# Editing an antibody Fv against a Rhizobium DUF982 protein

The target is a DUF982 domain-containing protein from Rhizobium: MTSQKQIEGTWSEPVFVQVGMNAPEAVGGASEALEFLANRWKGSRREHAFAREICAAAVSGHVSQETARKAFIQAADEARMSTCAPQGRS

The starting Fv, numbered sequentially along each chain: VH: QVQLKESGPGLVAPSQSLSITCTVSGFSLTDVGINWVRQPPGKGLEWLGMISDGGSTAYNSALKSRLSISKDNSKSQVFLKMNSLHTDDTARYYCARQDIDDRMYWGQGTTLTVSS VL: DIQMTQSPASLSASVGETVTITCRASGNVGHYLAWYQQKQGKSPQLLVYYALLLADGVPSRFSGSGSGTQYSLKINSLQPEDFGSYYCQHLYSTPYTFGGGTKLEIK

Here is the predicted structure of the unmutated complex.
Amino acid sequence: MTSQKQIEGTWSEPVFVQVGMNAPEAVGGASEALEFLANRWKGSRREHAFAREICAAAVSGHVSQETARKAFIQAADEARMSTCAPQGRS
Amino acid sequence: QVQLKESGPGLVAPSQSLSITCTVSGFSLTDVGINWVRQPPGKGLEWLGMISDGGSTAYNSALKSRLSISKDNSKSQVFLKMNSLHTDDTARYYCARQDIDDRMYWGQGTTLTVSS
Amino acid sequence: DIQMTQSPASLSASVGETVTITCRASGNVGHYLAWYQQKQGKSPQLLVYYALLLADGVPSRFSGSGSGTQYSLKINSLQPEDFGSYYCQHLYSTPYTFGGGTKLEIK
């Protein structure tokens, strides 16, 4: 039987992002990153265009997940959405 | 640990041919492409050619008639051959691994001197 | 074939200054552009790939920018260890040509 272990998220360490006053969210792979960039992004479209292209390429297998993670972190940092992992409550 | 090491003849006379071997470890040649780059003394970097993971080759347009790149996947070796050497071919010759993200990881290079 | 025009060819700057090196491509190379640092007597080392991403272990004072045909490498707060030569390379299509290089000297 095919395992259901092919799970969302292929990053060994998730990236935590925070939009405004909301609780931090974990992003665990290029597919989740692409969804966040498309649906939750508050910065300008130019700031995230590169990250969207790279994450989409990673979903298609043309770029590594590691590179997609780096591109997503860079976009999140520039938009001031990166944060640390939640502590003491998780 | 990713490593690339070039080895070649060091000194060759004009009009002769060059053969340089790039020996790699820490990765498989079936997974990545290998590029060849040279640098004449005191000058910039010049791309020579590459061989893909699948064995397809591409070459510098100006040097194409004199270059040949091949590999032996089982021996982890890539070969650069250049015919009809000139003194202008004096340079340090590098091989570099090109990963899926187009990142280049360079060997230490080996020096070729073309002199009579 | 796509040619890379890199400027300046040489540059002198003091520790603590910010410098910018530029590359212009003769055709659109998208984000397929790398920057390398080469210290005297050493192999080139990757600084930036895909025009914008820092290679592992590269200090955050380095940054790449640009797209299309115009690209820049910026070094903030120049340190003594940053002297050496810098090269751009496109990886859009073979041949993967390099810029002519920039020699950075610290005053």

All structures and binding effects here are computed, not measured.

## The light-chain loops at target F50

The first mutant is light-chain Y50H + L53I, in CDR-L2. Y50 rests against target F50, I54, V63 and T67, and L53 also meets F50. Of the two, the baseline (here the starting design) and the mutant, the baseline is predicted to be by far the better binder. The mutant has no reliable pose, so its contacts are unknown. A smaller, more polar histidine may cover this largely hydrophobic patch poorly, though isoleucine's different branching could also matter.

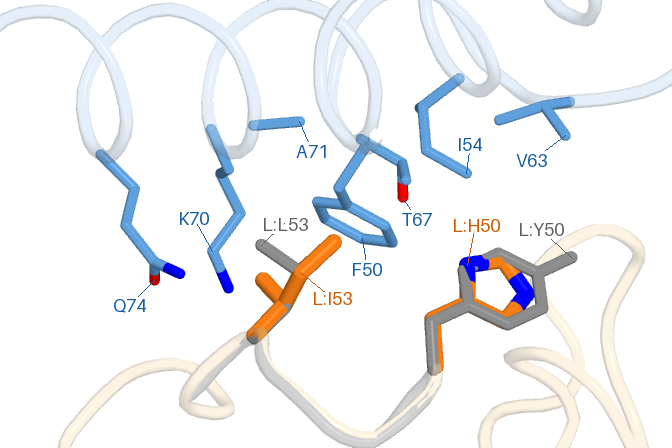
Light-chain Y50H + L53I overlaid on the baseline pose near target F50, I54, V63 and T67, with old side chains gray, new ones orange and target residues blue. Throughout, dashed lines are the polar contacts of just the one model drawn; the text goes by what most predictions agree on, which may be fewer bonds.

Next comes light-chain L52D + L54E. L52 leans on target F50, and L54 hydrogen-bonds through its backbone to target K70. In this mutant, the modelled interaction is greatly weakened, and no clear placement emerges. Putting carboxylates beside a hydrophobic contact, with target E47 in the vicinity, is plausibly costly.

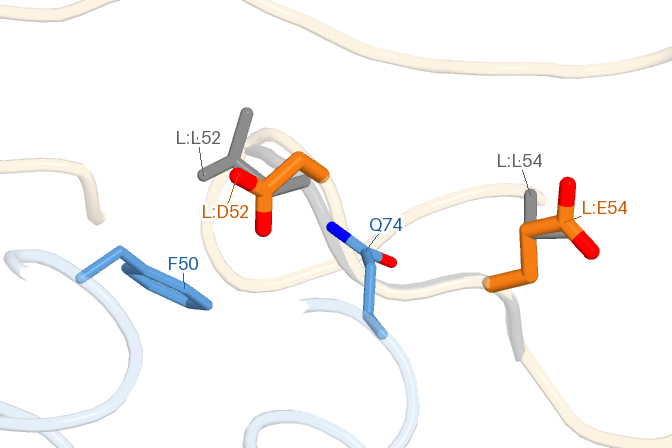
Light-chain L52D + L54E overlaid on the baseline pose, with target F50 and Q74.

Heavy-chain D102N + light-chain H31Y changes a CDR-H3 residue with no lasting target contact and a CDR-L1 histidine that touches target F50. The pair seems to enhance predicted affinity, and it joins the baseline. The pose shifts, and Y31 lies against both F50 and target E53, while N102 stays off the target. The larger ring probably covers more of the helix, but the loss of a heavy-chain negative charge may contribute too.

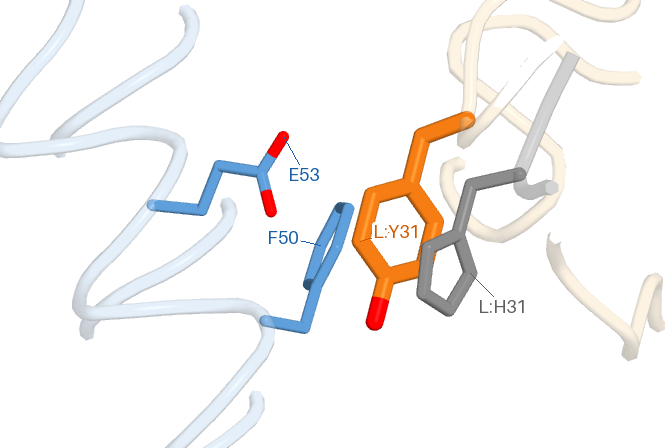
Light-chain H31Y beside target F50 and E53.

Heavy-chain D31L + light-chain L52F alters a CDR-H1 aspartate without a steady target partner and the leucine on target F50. Carrying these edits, the binder is expected to attach much less firmly. The model cannot place it with confidence, leaving open whether the added ring or the lost charge is responsible.

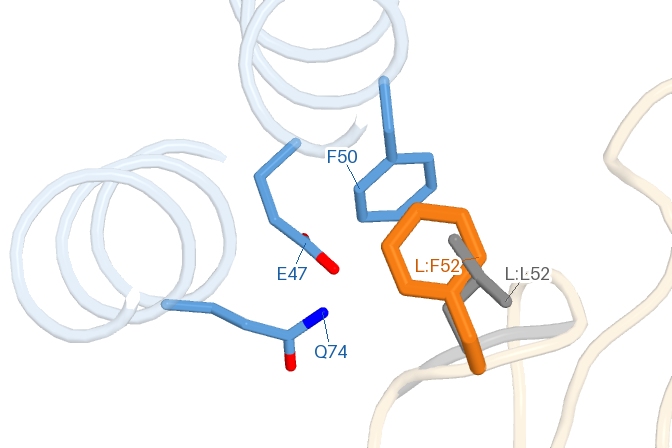
Light-chain L52F overlaid on the baseline pose, with target E47, F50 and Q74.

Light-chain L52F + L53N replaces both leucines that meet target F50, of which L53 now also reaches target K70. Between baseline and mutant, the prediction strongly favors the baseline. There is again no dependable pose. Asparagine may be too polar to sit between the target's ring and the lysine's hydrocarbon stem, although L52F recurs here and remains a suspect.

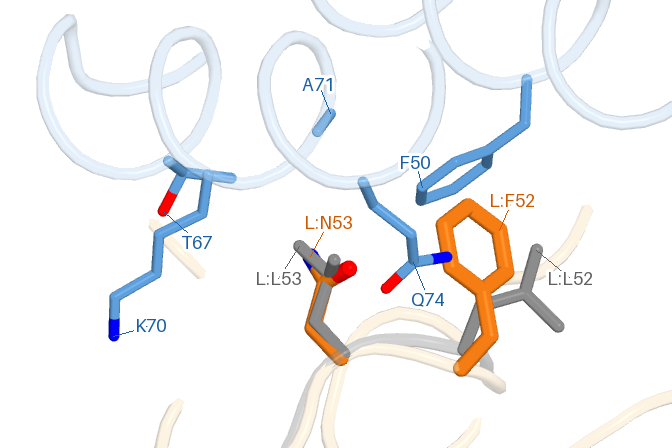
Light-chain L52F + L53N overlaid on the baseline pose, with target F50, K70 and Q74.

## The contacts around target S64 and T67

The next mutant combines heavy-chain F27L + R97K with light-chain Y49R + L52I. Neither heavy-chain residue touches the target consistently. Light-chain Y49, in the framework, packs against and hydrogen-bonds to target T67, while L52 sits on target F50. The computed interaction is weakened. The binder adopts a different pose, with R49 forming a salt bridge to target E53 and I52 meeting target I54. The new ion pair apparently does not repay the loss of the original arrangement.

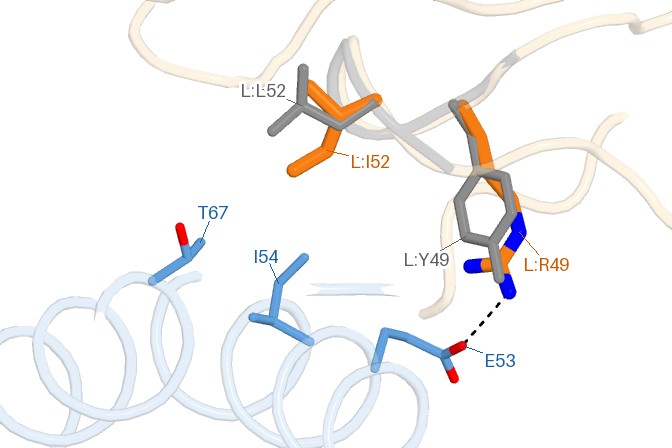
Light-chain Y49R + L52I with target E53, I54 and T67, the old binder overlaid on the new pose.

Heavy-chain G26I + I100Y + D101H + R103Y mostly rewrites CDR-H3. G26 has no regular target contact, but I100 touches target H62, D101 hydrogen-bonds to target S64 and T67, and R103 forms a salt bridge with target E66. These edits seem to diminish predicted affinity. The binder settles differently, with Y100 on target A49, H101 on target R46, and I26 and Y103 making no steady contact. The rings likely cannot stand in for the charged groups that anchored the loop.

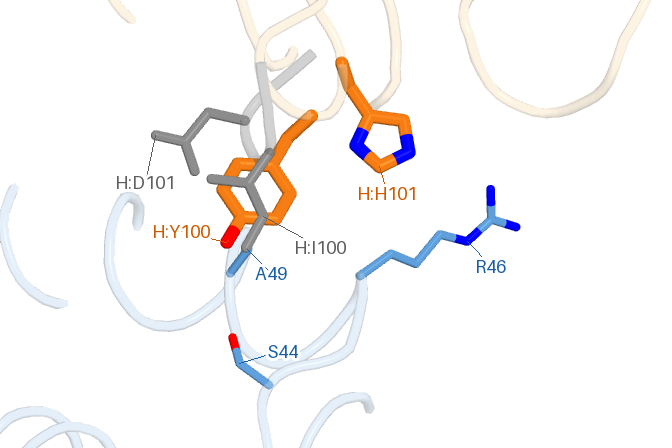
Heavy-chain I100Y + D101H with target S44, R46 and A49, the old binder overlaid on the new pose.

## Light-chain positions 31, 50 and 52

In heavy-chain R97S + light-chain Y31V, the arginine has no stable contact with the target, and the tyrosine covers target F50 and E53. With this pair, the binder is predicted to hold on far less firmly, and its position becomes uncertain. Valine is probably too short to span the same surface. R97 lies at the base of CDR-H3, so replacing it might also unsettle that loop.

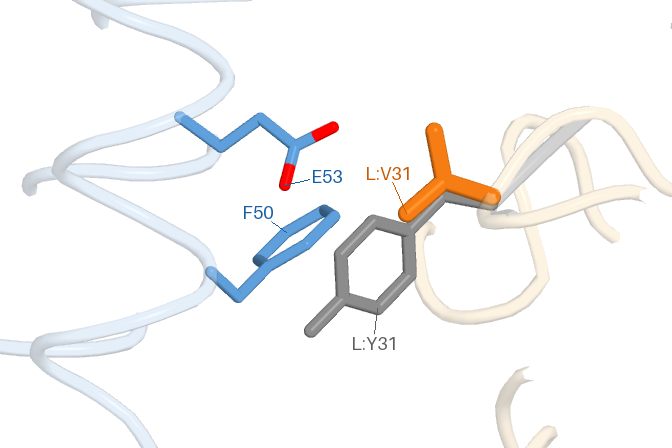
Light-chain Y31V overlaid on the baseline pose, with target F50 and E53.

Heavy-chain D99T + light-chain L52Y changes a CDR-H3 aspartate that stays off the target and the leucine beside target F50. Of baseline and mutant, the better modelled binder is the baseline, by a wide margin. No convincing pose is found. As with phenylalanine, a large ring at 52 may fit awkwardly, but the effect of D99T cannot be separated out.

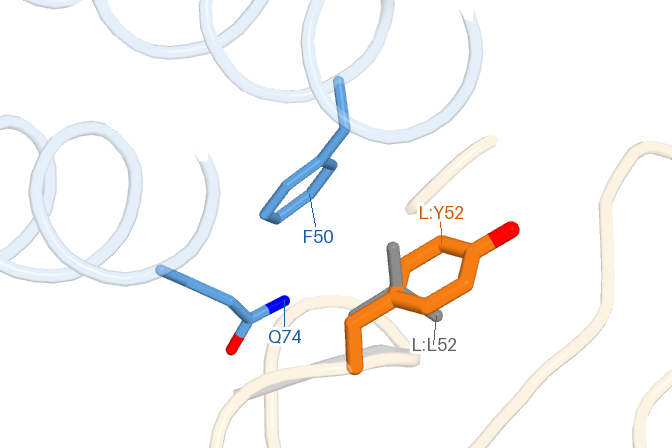
Light-chain L52Y overlaid on the baseline pose, with target F50 and Q74.

Heavy-chain R97A + D101S comes together with light-chain Y31R + Y50L. R97 has no steady target partner, D101 bonds to target S64 and T67, and the tyrosines flank target F50, with Y50 extending to I54, V63 and T67. The predicted interaction is sharply weakened, and the model reaches no firm placement. Removing the polar anchor and both rings at once probably leaves too little to orient the binder.

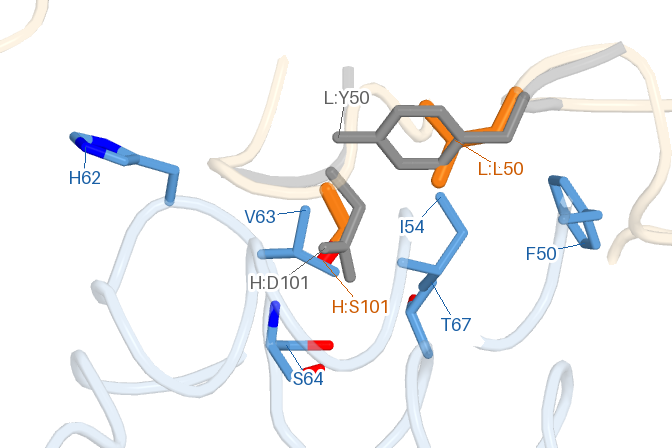
Heavy-chain D101S + light-chain Y50L overlaid on the baseline pose, with target F50, I54, V63, S64 and T67.

Light-chain Y50M + L52F replaces the tyrosine spanning target F50, I54, V63 and T67 and the leucine touching F50. The combination appears to lower computed affinity. Both new residues meet F50, but M50 misses the tyrosine's other partners, suggesting that hydrophobicity is not enough without a broad ring. F52 can evidently be accommodated here, so a simple clash does not explain every result at that position.

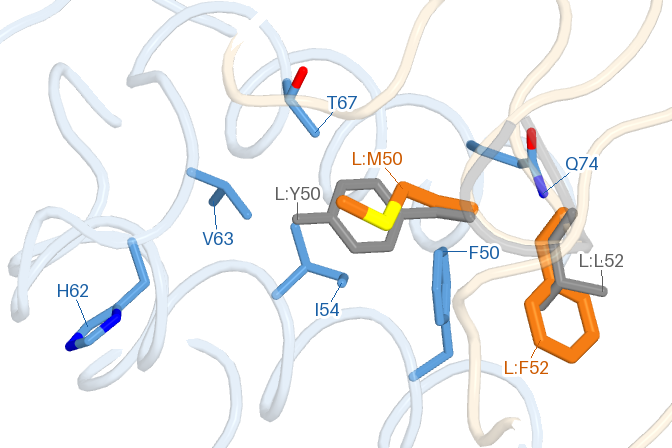
Light-chain Y50M + L52F with target F50, I54, V63 and T67.

## CDR-L2 and the surrounding loops

Heavy-chain I34V + D53S is paired with light-chain Y32Q + L52H. Of these residues, only L52 has a steady target contact, with F50. Carrying this set, the binder is expected to attach much more firmly, and all four edits enter the baseline. H52 keeps the F50 contact and adds a hydrogen bond to target E47, while the other new residues stay off the target. Elsewhere, light-chain Y49 loses its hydrogen bond to target T67, and light-chain Y50 stops touching T67. Histidine's compact, polar ring plausibly suits a spot between an aromatic and an acidic residue, though no mutant tests it alone.

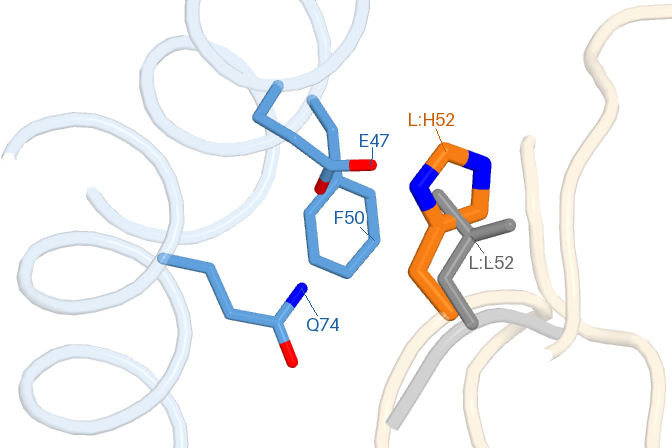
Light-chain L52H with target E47, F50 and Q74.

The next mutant is heavy-chain S53D with light-chain V29I + Q32R + H52R. Only H52 engages the target beforehand, at E47 and F50. Of the two designs, the baseline is the better predicted binder. Yet R32 forms a salt bridge with target E53, and R52 forms one with E47 while staying on F50. Heavy-chain I100 also reaches target S64, and light-chain Y49 regains its bond to target T67. The contacts do not explain the decline, though immobilizing and desolvating arginines can cost more than their ion pairs return.

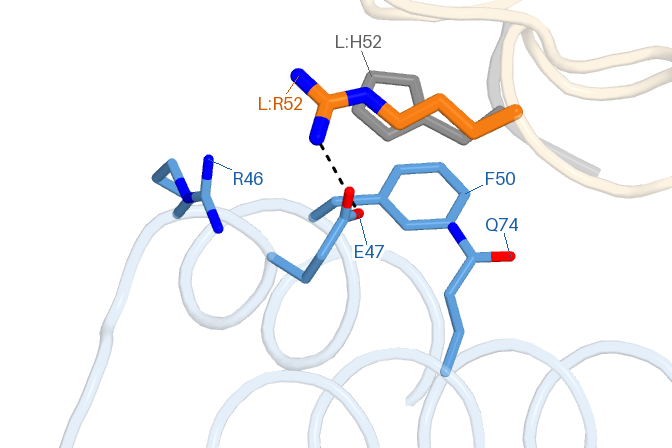
Light-chain H52R with target R46, E47, F50 and Q74.

Heavy-chain I100L accompanies light-chain Y50S + L53A + L54T. I100 rests on target H62 and V63, Y50 on target F50, I54 and V63, and L53 on target F50 and K70, while L54 only grazes K70. In this mutant, the modelled interaction is much weaker, with no trustworthy pose. Serine and alanine likely strip away much of the packing around F50, so little can be concluded about the milder I100L.

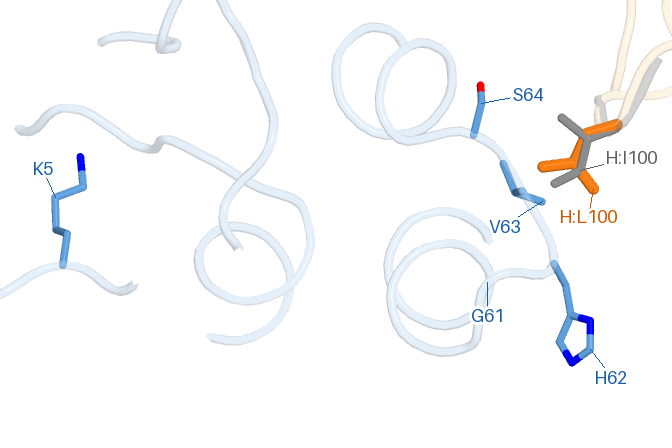
Heavy-chain I100L with target H62, V63 and S64.

Heavy-chain V34I + S53D comes with light-chain V29I + H52R. Again only H52 starts with target contacts, at E47 and F50. These edits seem to reduce predicted affinity. R52 pairs with E47, packs against F50, and hydrogen-bonds to the backbone of target R46 and, through its own backbone, to target Q74. Light-chain Y49 and L54 regain bonds to target T67 and K70, respectively. Once more, added contacts do not account for the result. Both H52R mutants also carry S53D and V29I, so the arginine cannot be singled out.

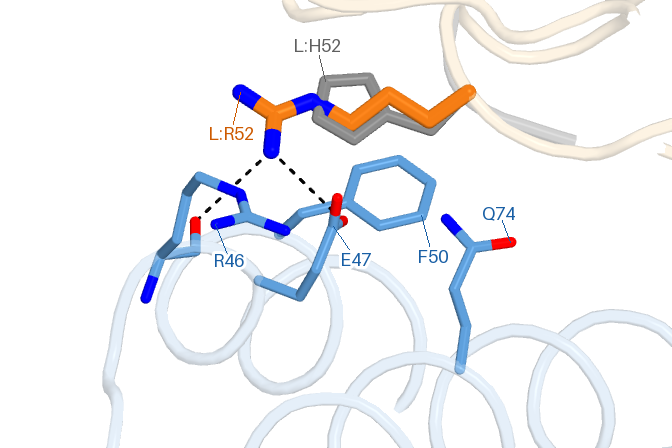
Light-chain H52R with target R46, E47, F50 and Q74.

## What the target wants from a binder

The best design carries heavy-chain I34V + D53S + D102N and light-chain H31Y + Y32Q + L52H. It is predicted to bind far better than the start, with a moderately confident interface.

Its sequence is: VH: QVQLKESGPGLVAPSQSLSITCTVSGFSLTDVGVNWVRQPPGKGLEWLGMISSGGSTAYNSALKSRLSISKDNSKSQVFLKMNSLHTDDTARYYCARQDIDNRMYWGQGTTLTVSS VL: DIQMTQSPASLSASVGETVTITCRASGNVGYQLAWYQQKQGKSPQLLVYYAHLLADGVPSRFSGSGSGTQYSLKINSLQPEDFGSYYCQHLYSTPYTFGGGTKLEIK

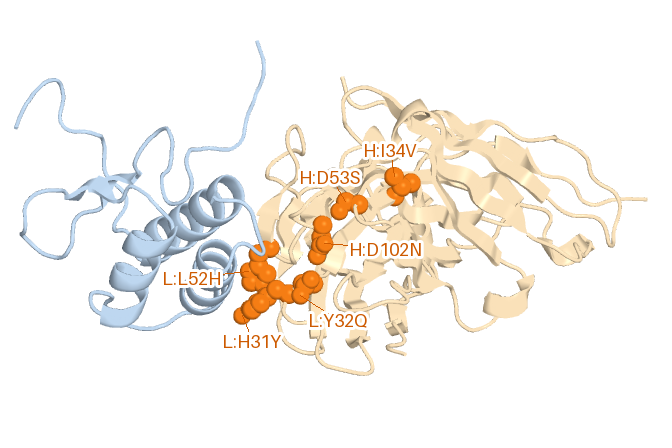
The final complex, with the target pale blue, the binder pale orange and side chains that differ from the start as orange spheres.

The predictions favor surrounding target F50 with light-chain residues: broad aromatic rings at 31 and 50, a leucine at 53, and at 52 a histidine that can also hydrogen-bond to target E47. Light-chain Y49 and D56 add a hydrogen bond and a salt bridge to target K70. On the heavy chain, the favored design keeps hydrophobic I100 on target H62 and V63, D101 hydrogen-bonded to target S64 and T67, and positively charged R103 paired with target E66.

The predictions disfavor mutants that shrink light-chain Y31, Y50 or L53, put an acid or a large ring at light-chain 52, or replace the charged CDR-H3 anchors. Extra arginine salt bridges do not bring better predicted binding either. Because every mutant combines edits, these preferences for single positions remain inferences.